Substitutions in a minibinder against the TrpR-like protein YerC/YecD

The target is the TrpR-like protein YerC/YecD from Eubacteriales, possibly a single domain of it.

Target sequence: MTKQPDERKALLFSAVLSLKTPEECENFFCDLCTKTELREMTKRLWAAKLILEGKKYSEIVEETGLSTATITRVNGSLRDGSEGYMTVLSRILKNTEEGK

Starting minibinder, 74 residues: SEEGLTEEEREERLRNERYVAGQARLQAKFLRRSGASPEAIEEVLSYARRYPGDPEAFSEFVQKVLRREAEAAQ

Computed backbone of the complex, before any changes:
Amino acid sequence: MTKQPDERKALLFSAVLSLKTPEECENFFCDLCTKTELREMTKRLWAAKLILEGKKYSEIVEETGLSTATITRVNGSLRDGSEGYMTVLSRILKNTEEGK
Amino acid sequence: SEEGLTEEEREERLRNERYVAGQARLQAKFLRRSGASPEAIEEVLSYARRYPGDPEAFSEFVQKVLRREAEAAQ
């Protein structure tokens, strides 16, 4: 019986999908997360971006301060995970180049 | 030739080859989803086949390809 956890996930995803501006994102995530939690999430996403940009692990450690173990997990998620990083980052990095 | 390679050096070479192969597949997927040219995708895959044991060289080559694709898209 996992329907309650599924409903909570559905609410979270609906909330995220409803955000329209960077200000709304900032306010929502700052309310939802501790400062430490948000910092770690941003570092992991940034590491995923750097991996896709072809950066070396030493460069990624320098830019993010993450351990090589954490970077390896991020790389593993990119290669064999649920496609979440790939889906989002292929859209965002493409749109950034086009929107500029 | 395998002459002059210790067991440790062979293991490191195999680890590097597995890493480069995996990263080449990852980069090809990213290039494809990002709308990069088919030529760029083949360049990355071909480079990994020709130079399978050098993660640093692969990283530098991928960055070069990505810069070129970004410039061409402008």

The site is mostly helical. Binder helix 1 lies across target L52, L78, M86 and L93, a nonpolar patch bordered by R79, D80 and E83. Binder helix 3 meets target E53 and the G54–K56 loop. All structures and binding outcomes here are computed, and none is measured. Each mutant is compared with its parent sequence, the best design up to that point.

1. L26I+F30Y is predicted to strengthen the interaction over the starting sequence. In helix 1, binder I26 keeps target L78 and R79 but trades L52 for I51, while Y30 retains ring packing against L52, M86 and L93. Nearby, binder R25 gains a salt bridge to target D80 and K29 a hydrogen bond to the L78 backbone, although Q23 loses its bond to R79. The helix may seat better, but neither substitution can be credited alone. Both carry forward.

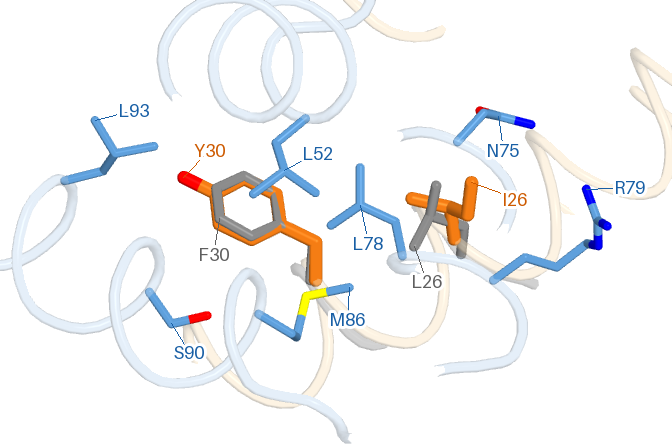
L26I+F30Y near target L52, L78, R79 and M86, with old side chains gray, new ones orange and target residues blue. These views use one predicted model apiece and draw its polar contacts as dashes; the description keeps to bonds found in a majority of the models.

2. The I26L+Y30M mutant is expected to bind far less tightly than the parent sequence. No reliable placement on the target emerges. Because leucine restores the starting residue, this is simply the starting binder with methionine for F30, which suggests that the nonpolar patch needs an aromatic ring here. The parent stays.

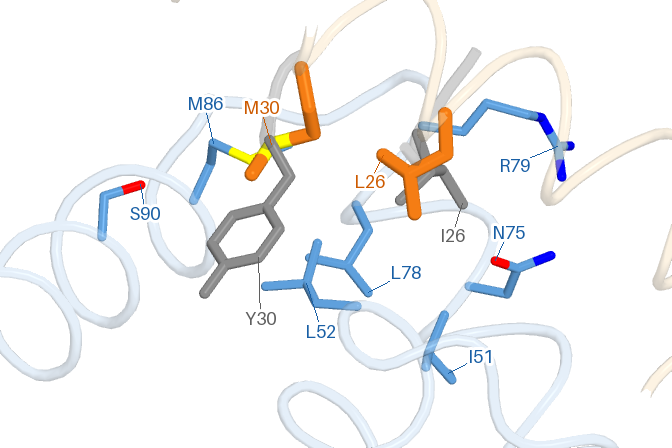
I26L+Y30M with target I51, L52, L78 and M86.

3. R25D+Q63N, set against the parent sequence, is a much weaker predicted binder. Binder R25 lies against target R79 and pairs with D80, whereas aspartate holds neither and may be repelled by D80. In helix 3, the shorter N63 loses the hydrogen bond to the target G54 backbone and only grazes E53. Either loss could be responsible.

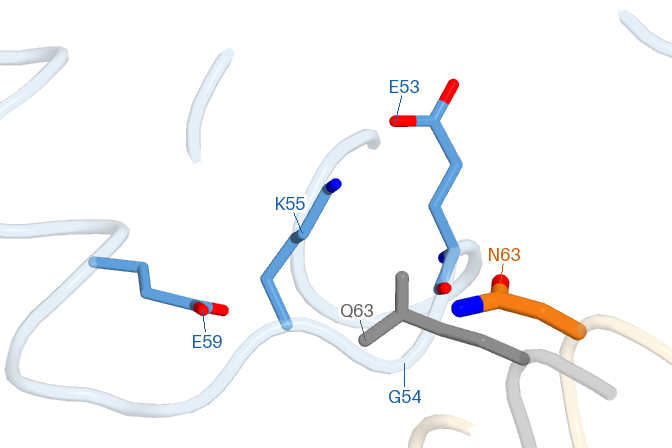
Q63N beside target E53, G54 and K55.

4. The S59T+L66M+Q74L mutant is predicted to bind much less strongly. Binder S59 hydrogen-bonds to the target G54 backbone, while the branched T59 merely brushes the loop. Binder M66 still rests on target E53, and terminal L74 gives up a marginal contact with E97. The lost hydrogen bond is a plausible cause, though it is not isolated.

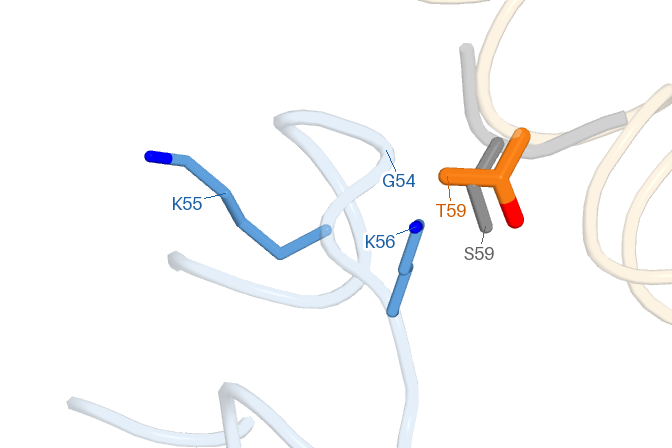
S59T beside target G54, K55 and K56.

5. The Y30H+E60D mutant is expected to bind less avidly than the parent sequence. Binder H30 keeps target L52 and M86 but no longer reaches L93, while D60 in helix 3 preserves the salt bridge to target K56. The smaller, more polar ring is the likelier cost, since it would cover nonpolar surface less well.

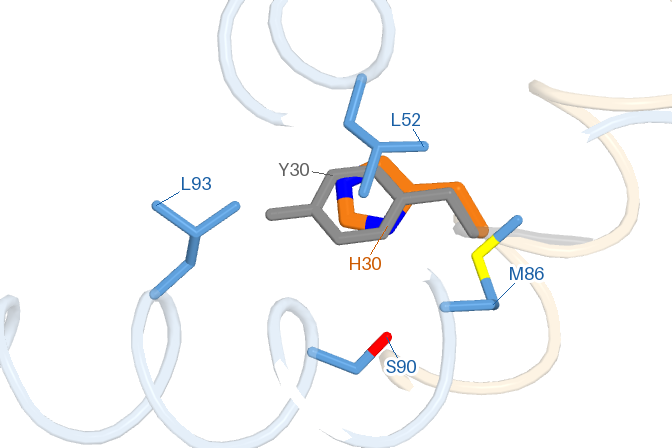
Y30H among target L52, M86, S90 and L93.

6. With Q27H+E56D, the modelled interaction gains strength over the parent sequence. Binder Q27 hydrogen-bonds to the target I51 backbone; H27 bonds to the backbones of both I51 and L52 and also packs against L52. Binder D56 still touches target K56 but loses the salt bridge, and S59 loses its bond to G54. A ring that both packs and hydrogen-bonds may outweigh these losses. Both substitutions join the parent sequence.

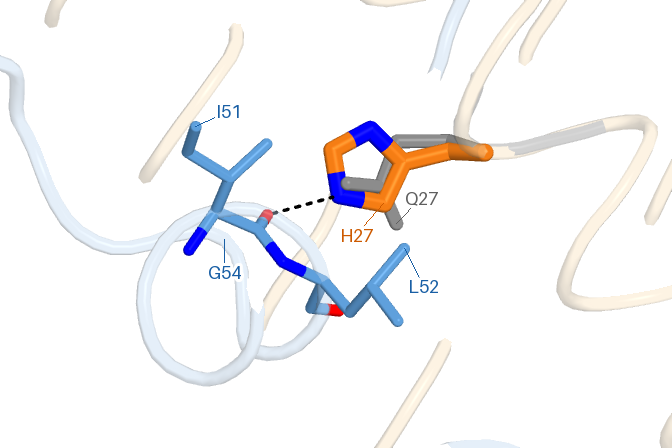
Q27H beside target I51, L52 and G54.

7. Q23N+R33A is predicted to bind less tightly than the parent sequence. In helix 1, N23 turns a glancing contact with target N75 into a hydrogen bond. Alanine, however, removes binder R33's salt bridge to target E83, its hydrogen bond to T87 and its packing against M86. Losing the long basic side chain apparently costs more than the new bond returns.

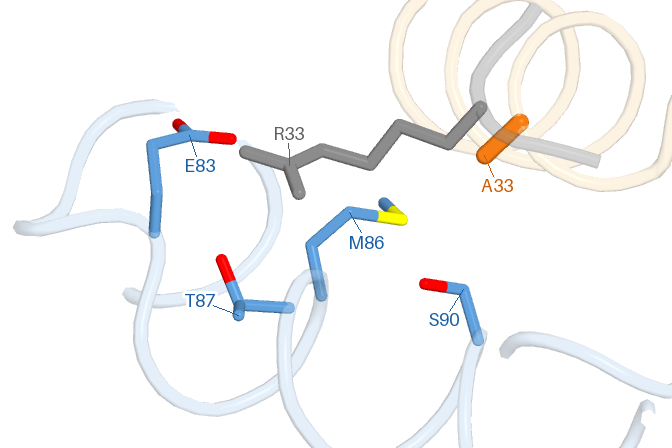
R33A facing target E83, M86, T87 and S90.

8. K29E+R33K is computed to be a weaker binder than the parent sequence. Binder K29 pairs with target E83 and hydrogen-bonds to the L78 and R79 backbones. Glutamate cannot donate those bonds and puts negative charge beside E83. Binder K33 stays positive but retains only the M86 packing, so neither position now pairs with target E83, a likely source of the decline.

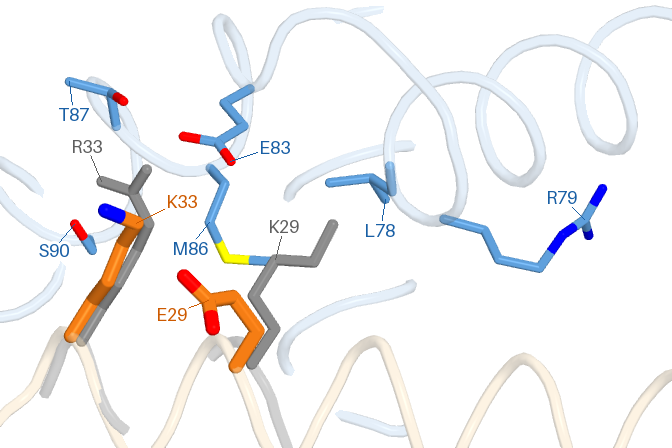
K29E+R33K with target L78, R79, E83, M86 and T87.

9. The E17I+S34I+E60D mutant is predicted to bind more strongly. Where binder S34 has no lasting contact, I34 packs against target S90 and K94, and neighbouring R33 also picks up S90. Position 17 stays off the interface, and binder D60 keeps the salt bridge to target K56. Extended packing along helix 1 is the most visible explanation, though the contributions cannot be separated. All three carry forward.

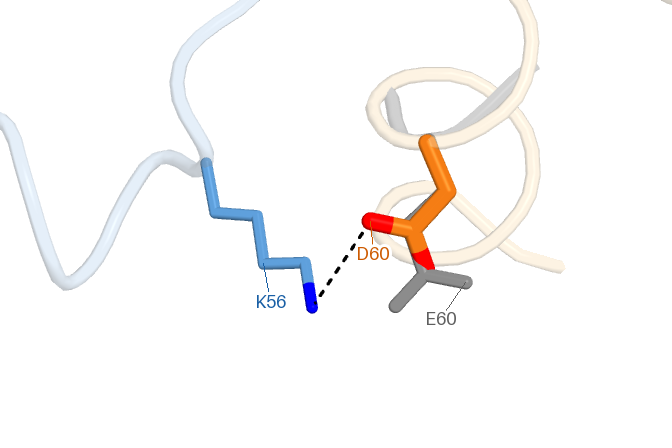
E60D beside target K56.

10. The I34L+D56K mutant is expected to bind less avidly than the parent sequence. Binder L34 meets the same target residues as I34, S90 and K94. The new binder lysine still touches target K56, while binder S59 exchanges its K56 packing for a bond to the G54 backbone. Repulsion between the lysines or a poorer leucine fit could be responsible; the contacts do not settle it.

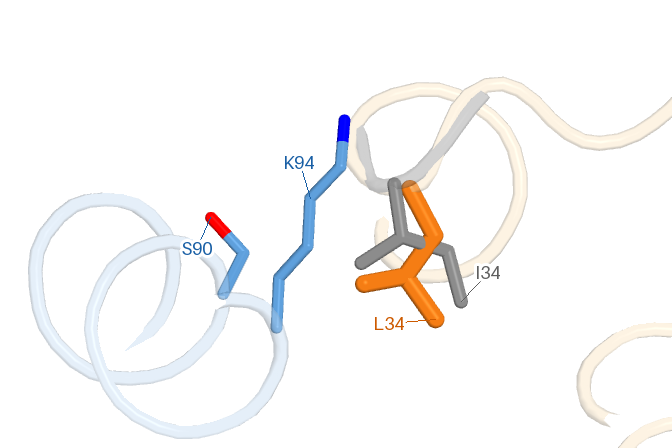
I34L beside target S90 and K94.

11. With Y19V+Q63T, the predicted interaction loses strength against the parent sequence. In helix 1, valine no longer reaches target Y57, the ring that Y19 rests on. Binder T63 keeps the hydrogen bond to target G54 without glutamine's packing, and binder Q23 loses its bond to N75. Either smaller side chain may be giving up useful surface.

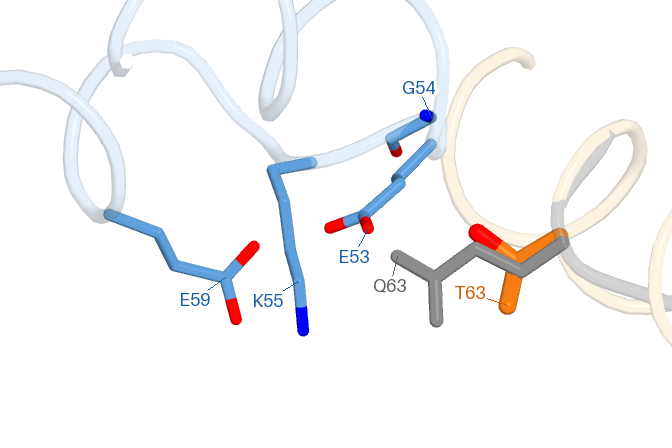
Q63T near target E53, G54 and K55.

12. K29D+Y30E is predicted to bind far less tightly than the parent sequence. The mutant has no dependable bound arrangement, so any explanation rests on the parent's contacts. Aspartate would face target E83 in place of a complementary lysine, and glutamate would put a charge where tyrosine covers target L52 and M86.

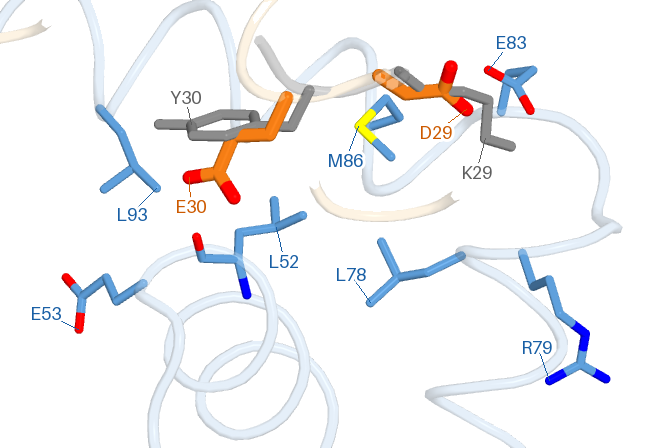
K29D+Y30E laid onto the parent's pose, near target L52, E83 and M86.

13. R25K+D56K+Q63D, set against the parent sequence, is expected to be a much weaker binder. Binder K25 keeps the salt bridge to target D80 but loses the packing against R79. Binder position 56 again puts lysine against target K56. Binder D63 loses the G54 backbone bond and sits at the edge of acidic E53. As in mutant 3, a large decline accompanies lost contacts at both 25 and 63, leaving their shares unresolved.

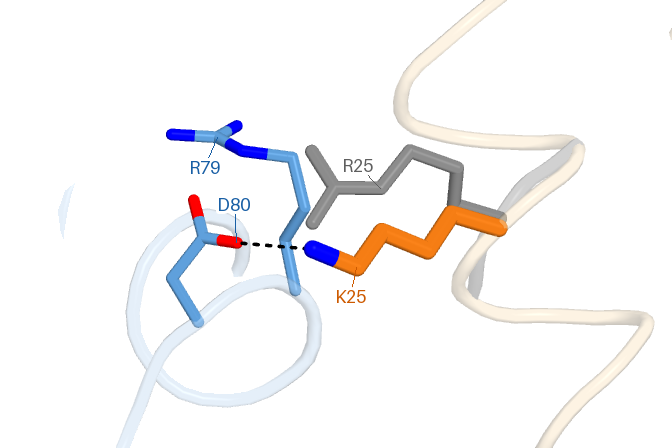
R25K beside target R79 and D80.

14. The R25Y+L66F mutant is predicted to bind less strongly. Binder Y25 packs against target R79 without arginine's like charge, but cannot form the salt bridge to D80. In helix 3, F66 rests on target E53 as leucine does, finding no new partner, and binder H27 loses its bond to the I51 backbone. The missing polar contacts may explain the result.

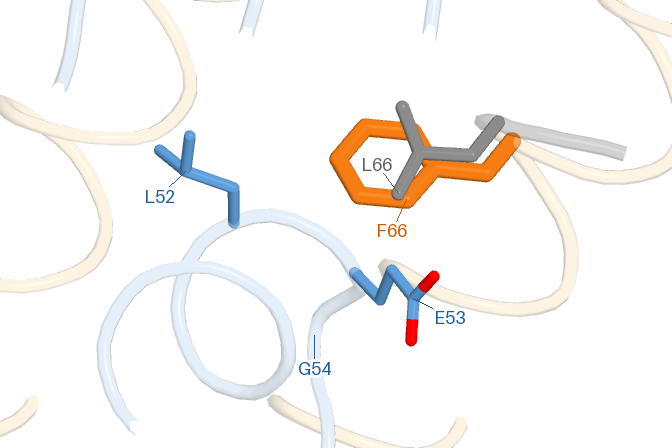
L66F beside target L52, E53 and G54.

15. The R25Y+Y30S+R33T mutant is expected to bind far less avidly than the parent sequence. Its position on the target cannot be modelled with confidence. Helix 1 loses the ring that covers target L52 and M86, along with the arginines that pair with D80 and E83, presumably leaving too little to anchor it.

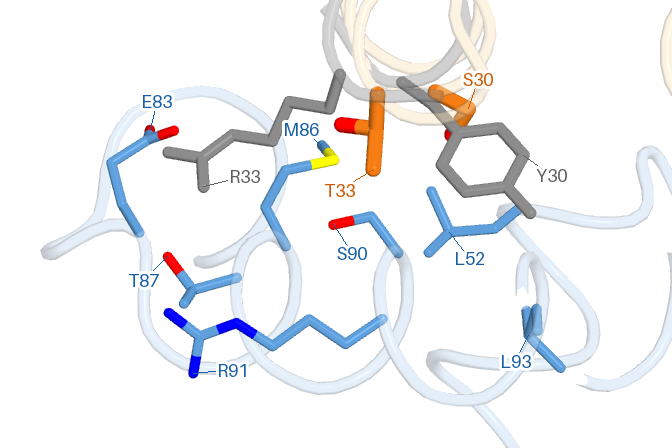
R33T and Y30S laid onto the parent's pose, near target L52, E83, M86 and T87.

16. With I26A+D56E, the computed interaction loses a great deal of strength against the parent sequence. Binder A26 retains target L78 but not I51 or R79, and the hydrogen bonds from binder Q23 to N75 and K29 to L78 disappear. Binder E56 still touches target K56 and restores the starting residue, so underpacking at position 26 is the likelier cause.

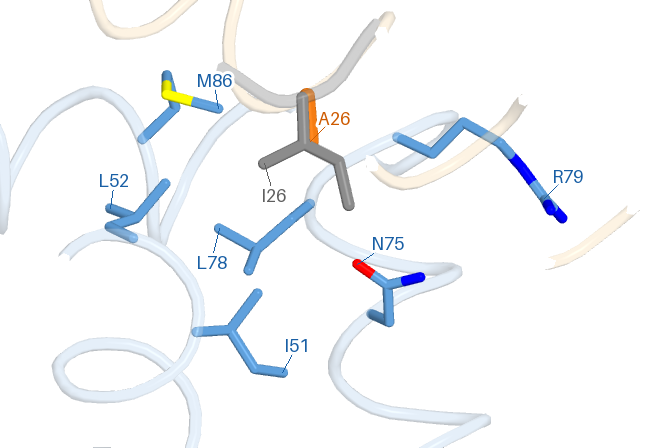
I26A among target I51, N75, L78 and R79.

The best design is mutant 9, which carries E17I+L26I+Q27H+F30Y+S34I+E56D+E60D relative to the start. It is predicted to bind far more strongly than the starting sequence, with a confidently modelled interface.

Final sequence: SEEGLTEEEREERLRNIRYVAGQARIHAKYLRRIGASPEAIEEVLSYARRYPGDPDAFSDFVQKVLRREAEAAQ

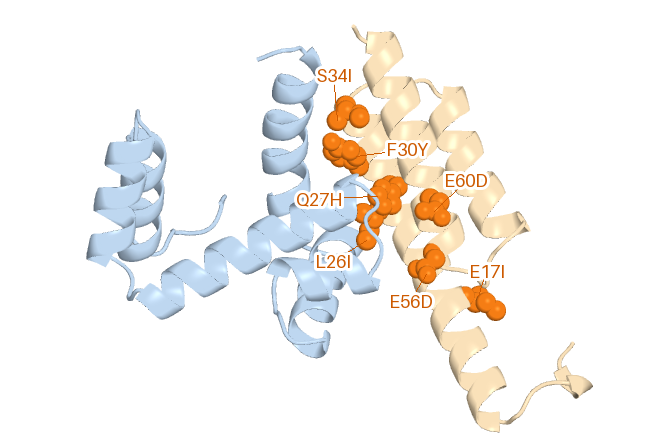
The final complex, with the target pale blue, the binder pale orange and side chains that differ from the start as orange spheres.

The predictions favor a binder whose helix 1 fills the target's nonpolar patch and pairs with its acidic rim. Binder position 26 suits a bulky aliphatic residue such as isoleucine against target I51 and L78, and position 30 a large aromatic ring over L52 and M86. Binder R25 pairs with target D80, and K29 and R33 with E83, all supplying packing as well as charge. Binder H27 at the target I51 backbone, I34 against S90 and K94, and Y19 on Y57 round out the favored helix, although each is tested only alongside other substitutions.

On helix 3, the predictions favor Q63, which both packs against and hydrogen-bonds to target G54, and acidic residues at 56 and 60 near target K56. They disfavor designs with alanine at 26, smaller or nonaromatic residues at 30, acids at 25 or 29, shortened side chains at 33 or 63, or a lysine facing target K56.